Minibinder design against the ascorbate-specific PTS system EIIA component

This site on the ascorbate-specific PTS system EIIA component mixes nonpolar side chains with histidines, exposed loop backbone and charges of both signs. A binder has to cover the greasy surface while compensating any polar groups that it takes away from water.

Target sequence: MLVKIIDKVEDYGEGIKISCNMLKEKGIIEEKYYNAIMSKIDEFGPYFCIADGVAMPHARPEDGSIETGVSVVKLNNPVDFLGKKISVFFTLSAKDNESHLGLLRQIAEVCMNKDKLNKIINSNNEKEIMEVF

Starting minibinder, 73 residues: NDEELVLEELLEDERLMEVLVDLERKGDDEEVFNNIVIYLTRPAYEDMGLPMKEEGVNRVAKVIVKVVKKLAQ

The predicted pose of the binder on its target:
Amino acid sequence: MLVKIIDKVEDYGEGIKISCNMLKEKGIIEEKYYNAIMSKIDEFGPYFCIADGVAMPHARPEDGSIETGVSVVKLNNPVDFLGKKISVFFTLSAKDNESHLGLLRQIAEVCMNKDKLNKIINSNNEKEIMEVF
Amino acid sequence: NDEELVLEELLEDERLMEVLVDLERKGDDEEVFNNIVIYLTRPAYEDMGLPMKEEGVNRVAKVIVKVVKKLAQ
């Protein structure tokens, strides 16, 4: 799990780009994966907003997943995402459906627990965020 | 119809249903759970090559939520 705390971004695309670059730098995704995510937003809107302040972007394995992994970008100042305010991006890459379901389960358990989610949103320590999982 | 095909595909996925039942039993946030089910319904349309209509996705997701809640009791 890769974690970065950012003070703010200009728009939601920058937030997703940062989270994708974290994965790309570790060889987890190809560059085209970001483009696939942005294309799905253009077609379907904010289809991956799962909790207040939380977005979980992902694309299909054929759209450039090399490995299974997740990056977390936590914003100190929320960004507007098509009318929703987002403080956390969980960007997922999965090689297959089973590994995708495993990542989803971990993130969903955190997001459905208000105390854990609040710890992430209010943290100034990347290790503290990692330890929630 | 497309909704029925997607619904059957999701309900027959034993691993997915196990995870959703576990999340429902452990989770404290109904709205987040509903959004997760919607999030998982969309890829099923793509995998089956079916046109994705938001109203249909929401209807399928609502049925899945109801089934999972009964199973989690």
């Amino acid at each position: 799990m890769l974690v970065k705390i950012i003070d703010k971004v200009e728009d939601y695309g920058e937030g997703i780009k940062i989270s994708c670059n974290m994965l790309k730098e570790k060889g987890i995704i190809e560059e085209k994966y970001y483009n696939a995510i942005m294309s799905k937003i253009d077609e379907f809107g904010p289809y991956f907003c799962i909790a207040d302040g939380v977005a979980m972007p992902h694309a299909r394995p054929e759209d450039g997943s090399i490995e299974t992994g997740v990056s977390v970008v936590k914003l100190n100042n929320p960004v507007d995402f098509l009318g929703k305010k987002i403080s956390v991006f969980f960007t997922l890459s999965a090689k297959d459906n089973e590994s995708h379901l495993g990542l989803l389960r971990q993130i969903a358990e955190v997001c459905m627990n208000k105390d854990k989610l609040n710890k992430i949103i209010n943290s100034n320590n990347e290790k503290e965020i990692m330890e929630v999982f | 119809n497309d909704e029925e095909l997607v619904l059957e595909e999701l309900l027959e996925d034993e691993r997915l249903m196990e995870v959703l039942v576990d999340l429902e039993r452990k989770g404290d946030d109904e709205e987040v759970f509903n959004n997760i089910v919607i999030y998982l319904t969309r890829p099923a349309y793509e995998d089956m090559g079916l046109p994705m209509k938001e109203e249909g996705v929401n209807r399928v997701a609502k049925v899945i939520v109801k089934v999972v809640k009964k199973l989690a009791q």

All structures and binding outcomes here are computed predictions, not measurements. Each mutant is made from and compared with the reference, meaning the best design so far. In the starting design, binder helix 2 lies along the target's helical stretch from Glu98 to Met112, while helix 3 reaches from that stretch to target loop residues such as Ile50 and His58.

1. Binding to the target is modelled for P43D, and the result is a gain over the starting design. Pro43, in binder helix 3, has no consistent contact with the target, whereas Asp43 forms a hydrogen bond with target His58. That bond is a likely source of the gain, although removing a proline from a helix may also help. This mutant becomes the reference.

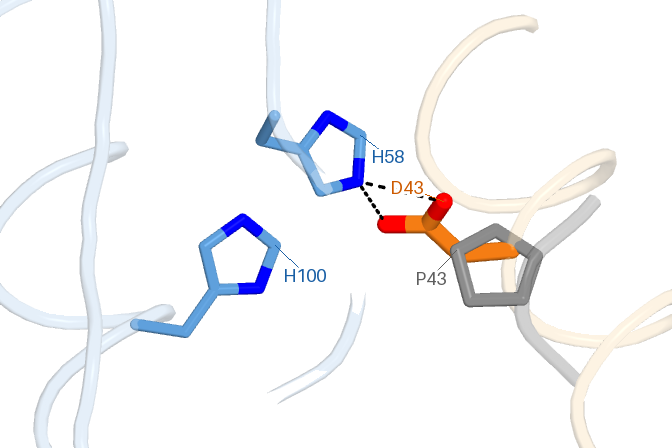
P43D, with the old side chain in gray, the new one in orange, and target His58 and His100 in blue. Each close-up shows one of several predicted models, with close polar atoms joined by dashes; some don't hold up in repeat predictions, and the text doesn't count them.

2. Here is what V32T does to this binder: it leaves predicted affinity about unchanged. Valine and threonine at this helix 3 position both rest against target Ala51, Cys111 and Met112, probably because they share a branched shape. Binder Ile36 loses touch with target Leu104 at no evident cost. The reference keeps Val32.

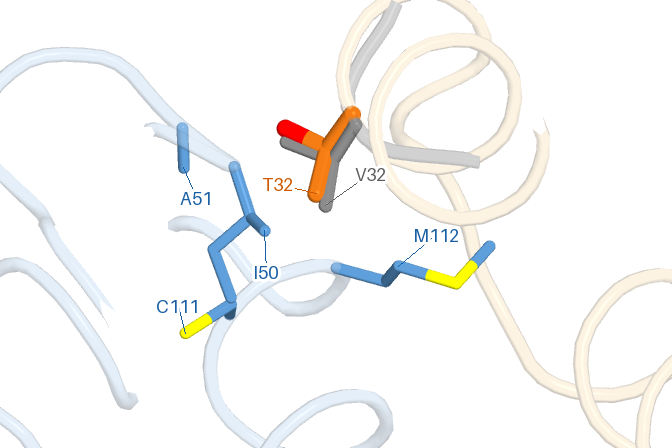
V32T beside target Ile50, Ala51, Cys111 and Met112.

3. Our calculations indicate that D47I is roughly neutral toward complex formation. Asp47, in binder helix 3, forms a salt bridge with target Arg60, and Ile47 lies against the same arginine instead. Either the charge pair contributes little or nonpolar contact makes up for it. Asp47 stays.

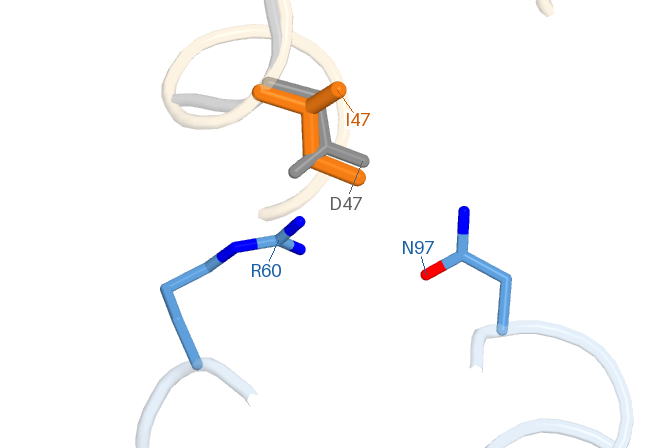
D47I with target Arg60 and Asn97.

4. For N35M, the computed result is a loss of binding relative to the reference. Asn35, in binder helix 3, both touches target Ile50 and hydrogen-bonds to its backbone. Methionine keeps the contact but has no amide to make the bond, which suggests that nonpolar contact alone is not enough here. Asn35 is retained.

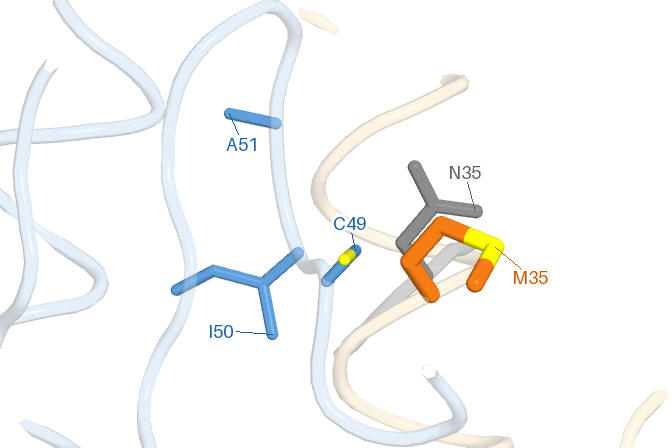
N35M next to target Cys49, Ile50 and Ala51.

5. D28T keeps the binder's predicted affinity about where it is. Asp28, in a binder loop, makes a backbone-to-backbone hydrogen bond with target Met112, and Thr28 also bonds to that residue's backbone. New contacts from binder Leu16 to target Leu101 and from binder Leu23 to target Arg105 bring no clear benefit, and the mutation is not kept.

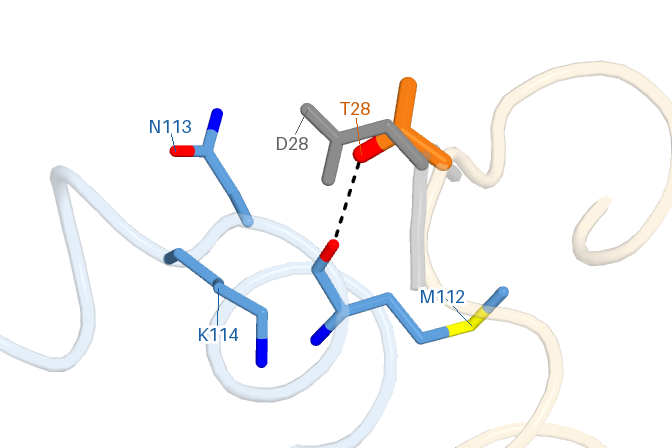
D28T with target Met112, Asn113 and Lys114.

6. Calculations indicate that Y39W disfavors complex formation. Tyr39, in binder helix 3, sits among target Ile50, Met56, His58, His100 and Leu104 and hydrogen-bonds to both histidines. Tryptophan also reaches target Phe48 and Leu92 but makes neither bond, and binder Ile36 parts from target Leu104. The larger ring may fit this pocket poorly even though it touches more of it. Tyr39 stays.

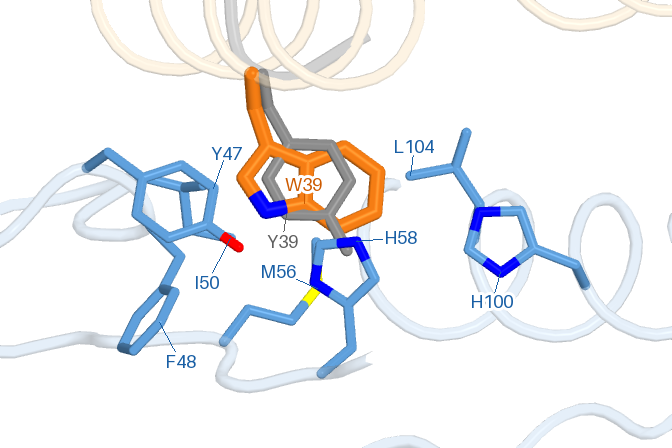
Y39W among target Phe48, Ile50, Met56, His58, His100 and Leu104.

7. Modelled binding for F33M comes out level with the reference. Either side chain at this helix 3 position leans on target Met112, so an aromatic ring seems unnecessary. Binder Leu16 picks up target Leu101, while binder Asp28 loses its backbone bond to target Met112. The reference is unchanged.

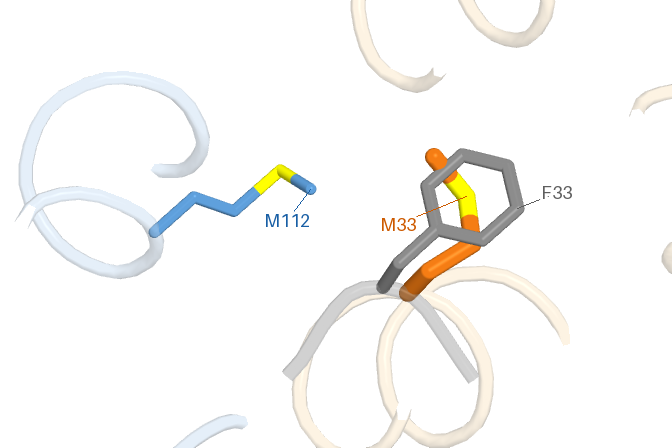
F33M beside target Met112.

8. Here is what L23E does: it sharply lowers predicted affinity. Leu23, in binder helix 2, covers target Ala108, Glu109 and Met112. Glu23 still touches Met112 and gains a salt bridge with target Arg105, but it leaves Ala108 and puts a negative charge near Glu109. Lost nonpolar cover and charge repulsion probably outweigh the new bridge. Leu23 is retained.

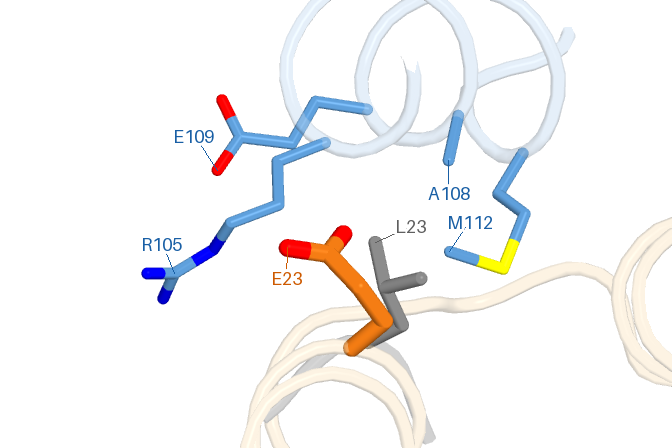
L23E with target Arg105, Ala108, Glu109 and Met112.

9. By our calculations, D28E is essentially neutral toward complex formation. Glu28 preserves both the charge of this binder loop position and its hydrogen bond to target Met112. The bond joins two backbones, which may be why a longer side chain matters so little. Asp28 stays.

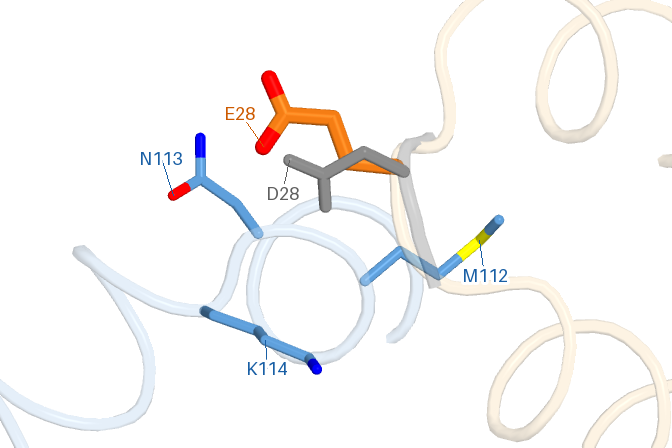
D28E near target Met112, Asn113 and Lys114.

10. Binding is computed for N35V, and the result is a large loss. Val35 touches target Ile50 and Met112 but cannot make asparagine's bond to the Ile50 backbone. The binder also shifts on the target: among other changes, its Val19 leaves target Arg105, its Leu23 leaves target Ala108, and its Asp28 pairs with Arg105. Both replacements of Asn35 point to the hydrogen bond as important, and the shift may explain the heavier cost of valine. The mutant is dropped.

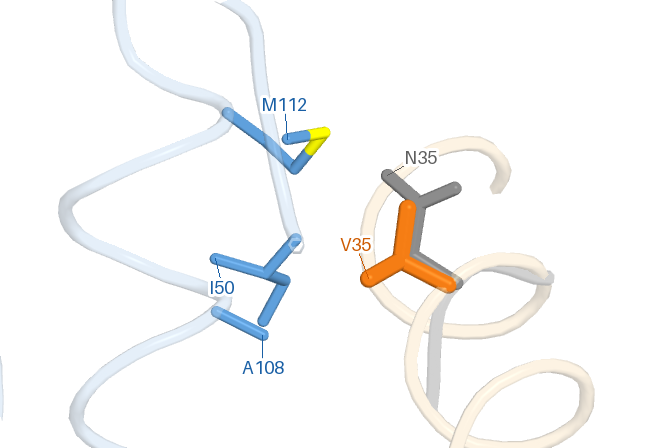
N35V, with the old binder laid onto the new pose, near target Ile50, Ala108 and Met112.

11. D47Y leaves predicted affinity much the same. Like isoleucine, tyrosine at binder position 47 trades the salt bridge with target Arg60 for packing against it, again suggesting that the charge is dispensable. Binder Leu16 meets target Leu101, and the backbone bond from binder Asp28 to target Met112 disappears. The reference stands.

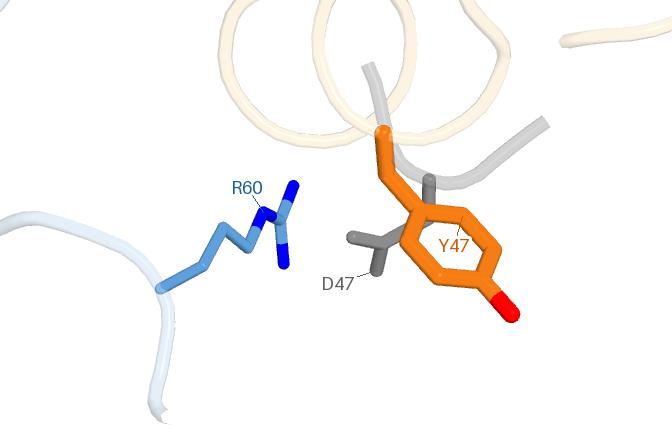
D47Y beside target Arg60.

12. Our calculations indicate that L23F strongly disfavors complex formation. Binder Phe23 keeps leucine's contacts with target Ala108 and Met112 but touches target Arg105 in place of Glu109. That exchange hardly explains so large a loss. Taken with L23E, it suggests that the position needs leucine's size and shape as well as its nonpolar character. Leu23 stays.

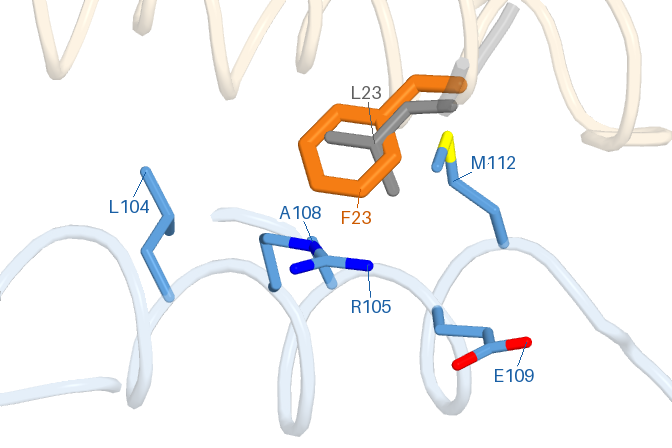
L23F among target Leu104, Arg105, Ala108, Glu109 and Met112.

13. For M52I, the predicted result is parity with the reference. Methionine and isoleucine in this binder loop both lie against target Phe44, whose ring appears to accept either a flexible or a branched nonpolar partner. Met52 is retained.

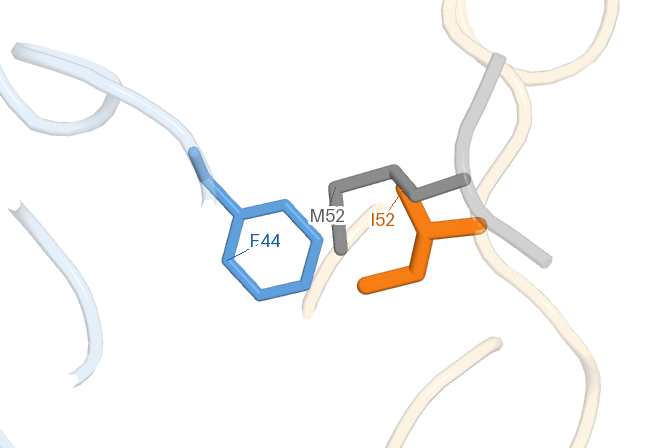
M52I next to target Phe44.

14. Here is what L16Y does to the binder: it has little effect on predicted affinity. Leu16, in binder helix 2, only grazes target Leu101, and the larger tyrosine does no more. Binder Leu40 gains a contact with Leu101 without apparent benefit. The mutation is not carried forward.

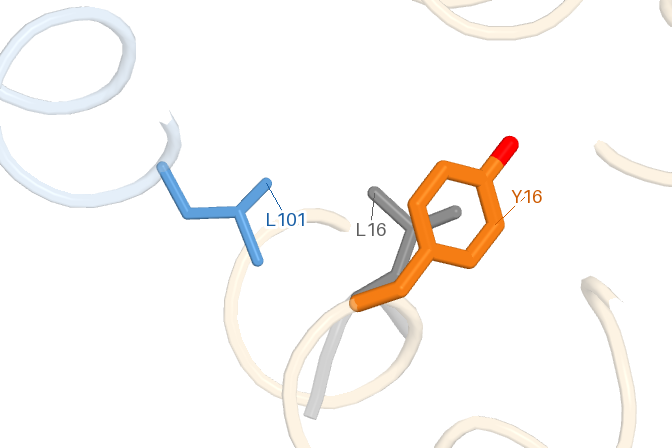
L16Y with target Leu101.

15. Calculations indicate that F33W neither favors nor disfavors the complex appreciably. Binder Trp33 contacts only target Met112, as phenylalanine and methionine do. The position seems tolerant of different large nonpolar side chains, with extra bulk finding no new partner. Phe33 stays.

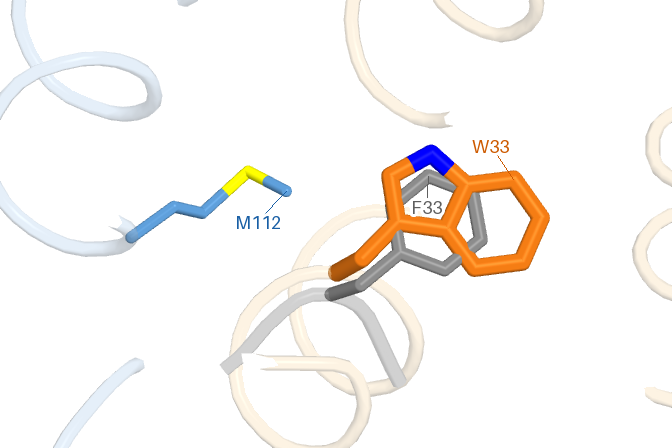
F33W beside target Met112.

16. Binding is modelled for R15L, and the result is a gain over the reference. Arg15, in binder helix 2, forms a salt bridge with target Glu98 but also sits near the positive charge of target Arg105. Leucine gives up both interactions while keeping the packing against target Glu98 and Leu101. Elsewhere, binder Asp13 hydrogen-bonds to target Asn97, binder Leu16 settles on Leu101, and binder Asp28 loses its backbone bond to target Met112. Relief of repulsion and a closer local fit plausibly account for the gain. This mutant, P43D/R15L, becomes the reference.

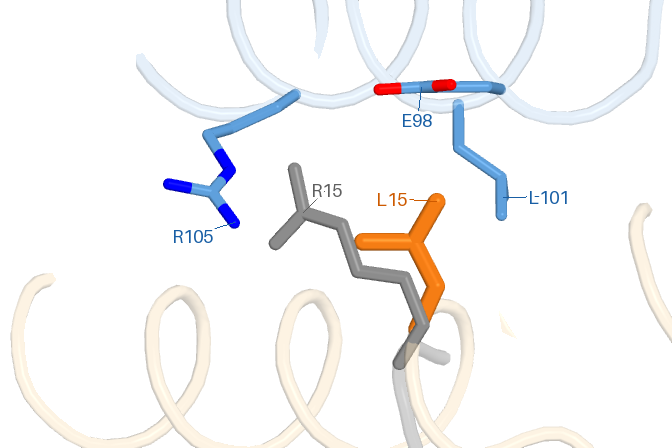
R15L with target Glu98, Leu101 and Arg105.

17. R42H holds predicted affinity about steady. Arginine and histidine at this binder helix 3 position both rest on target Tyr47, so a full positive charge appears unnecessary. The salt bridge from binder Asp22 to target Arg105 is lost with no clear penalty. Arg42 is retained.

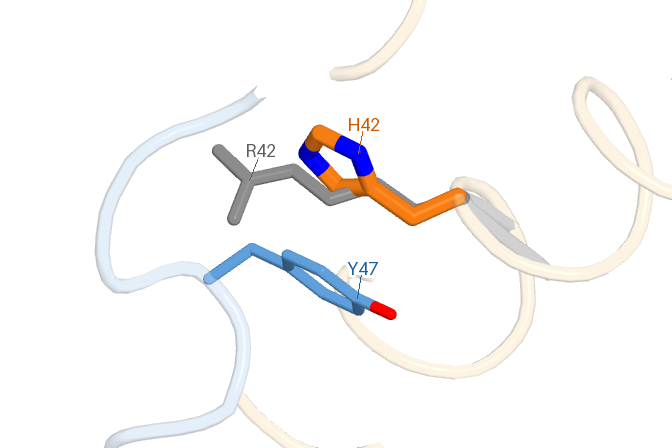
R42H next to target Tyr47.

18. By our calculations, I36V is about neutral toward complex formation. Ile36, in binder helix 3, touches target Ile50, Leu104 and Ala108. Valine, one carbon smaller, no longer reaches Ala108, but the remaining nonpolar contacts seem sufficient. Ile36 stays.

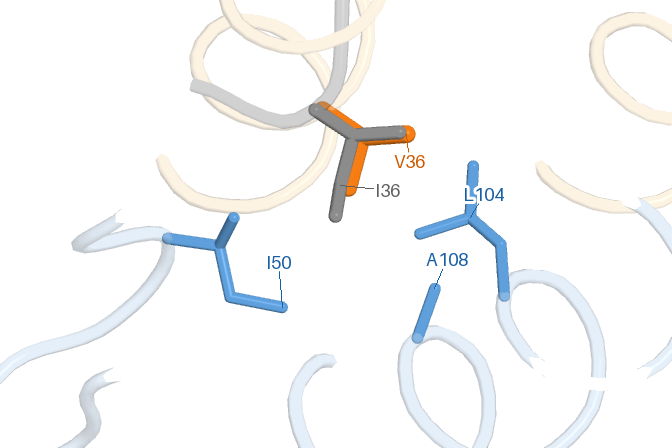
I36V among target Ile50, Leu104 and Ala108.

19. For Y39M, computed binding is on a par with the reference. Binder Met39 keeps contact with target Phe48, Met56 and His58, exchanges target His100 and Leu104 for Tyr47 and Ile50, and makes neither histidine hydrogen bond. Binder Asp43 now also packs against His58. Since methionine does without those bonds, the earlier tryptophan loss more likely reflects bulk or rigidity than missing bonds alone. The reference keeps Tyr39.

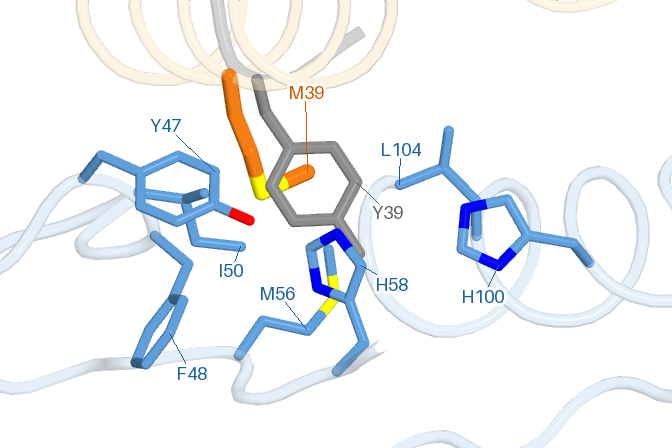
Y39M among target Tyr47, Phe48, Ile50, Met56, His58, His100 and Leu104.

The best design overall is P43D/R15L. It is predicted to bind better than the starting design, and its interface is modelled with confidence.

Final sequence: NDEELVLEELLEDELLMEVLVDLERKGDDEEVFNNIVIYLTRDAYEDMGLPMKEEGVNRVAKVIVKVVKKLAQ

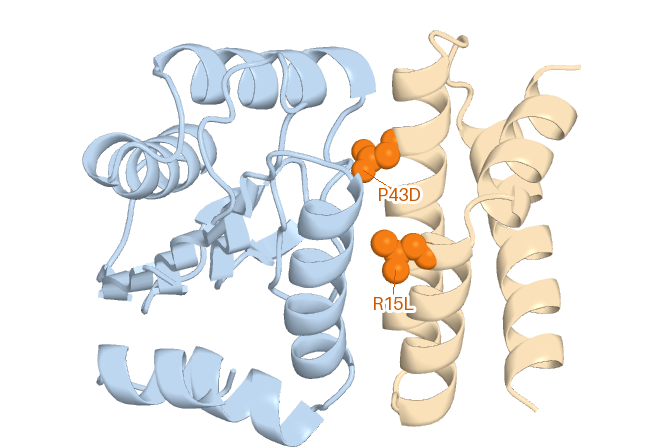
The whole final complex, with the target in pale blue, the binder in pale orange and the P43D/R15L side chains as orange spheres.

Against this target, the predictions favor a closely fitted nonpolar center with well-placed hydrogen bonds. The most sensitive binder positions tested are 23, where leucine covers target Ala108 and Met112, and 35, where asparagine bonds to the backbone of target Ile50. Binder position 39 takes tyrosine or methionine in the pocket by target Met56 and His58. The predicted gains come from aspartate at binder position 43, within bonding reach of target His58, and uncharged leucine at position 15, over target Leu101.

The models are more permissive at binder positions 16, 28, 32, 33, 36, 42, 47 and 52, where the replacements tried make little difference. They disfavor an acid or a phenyl ring at 23, nonpolar side chains that give up the backbone bond at 35, and tryptophan at 39. They also argue against valuing a salt bridge in isolation: at both 15 and 23, leucine is predicted to bind better than a charged residue that pairs with one target side chain while sitting near another of its own charge.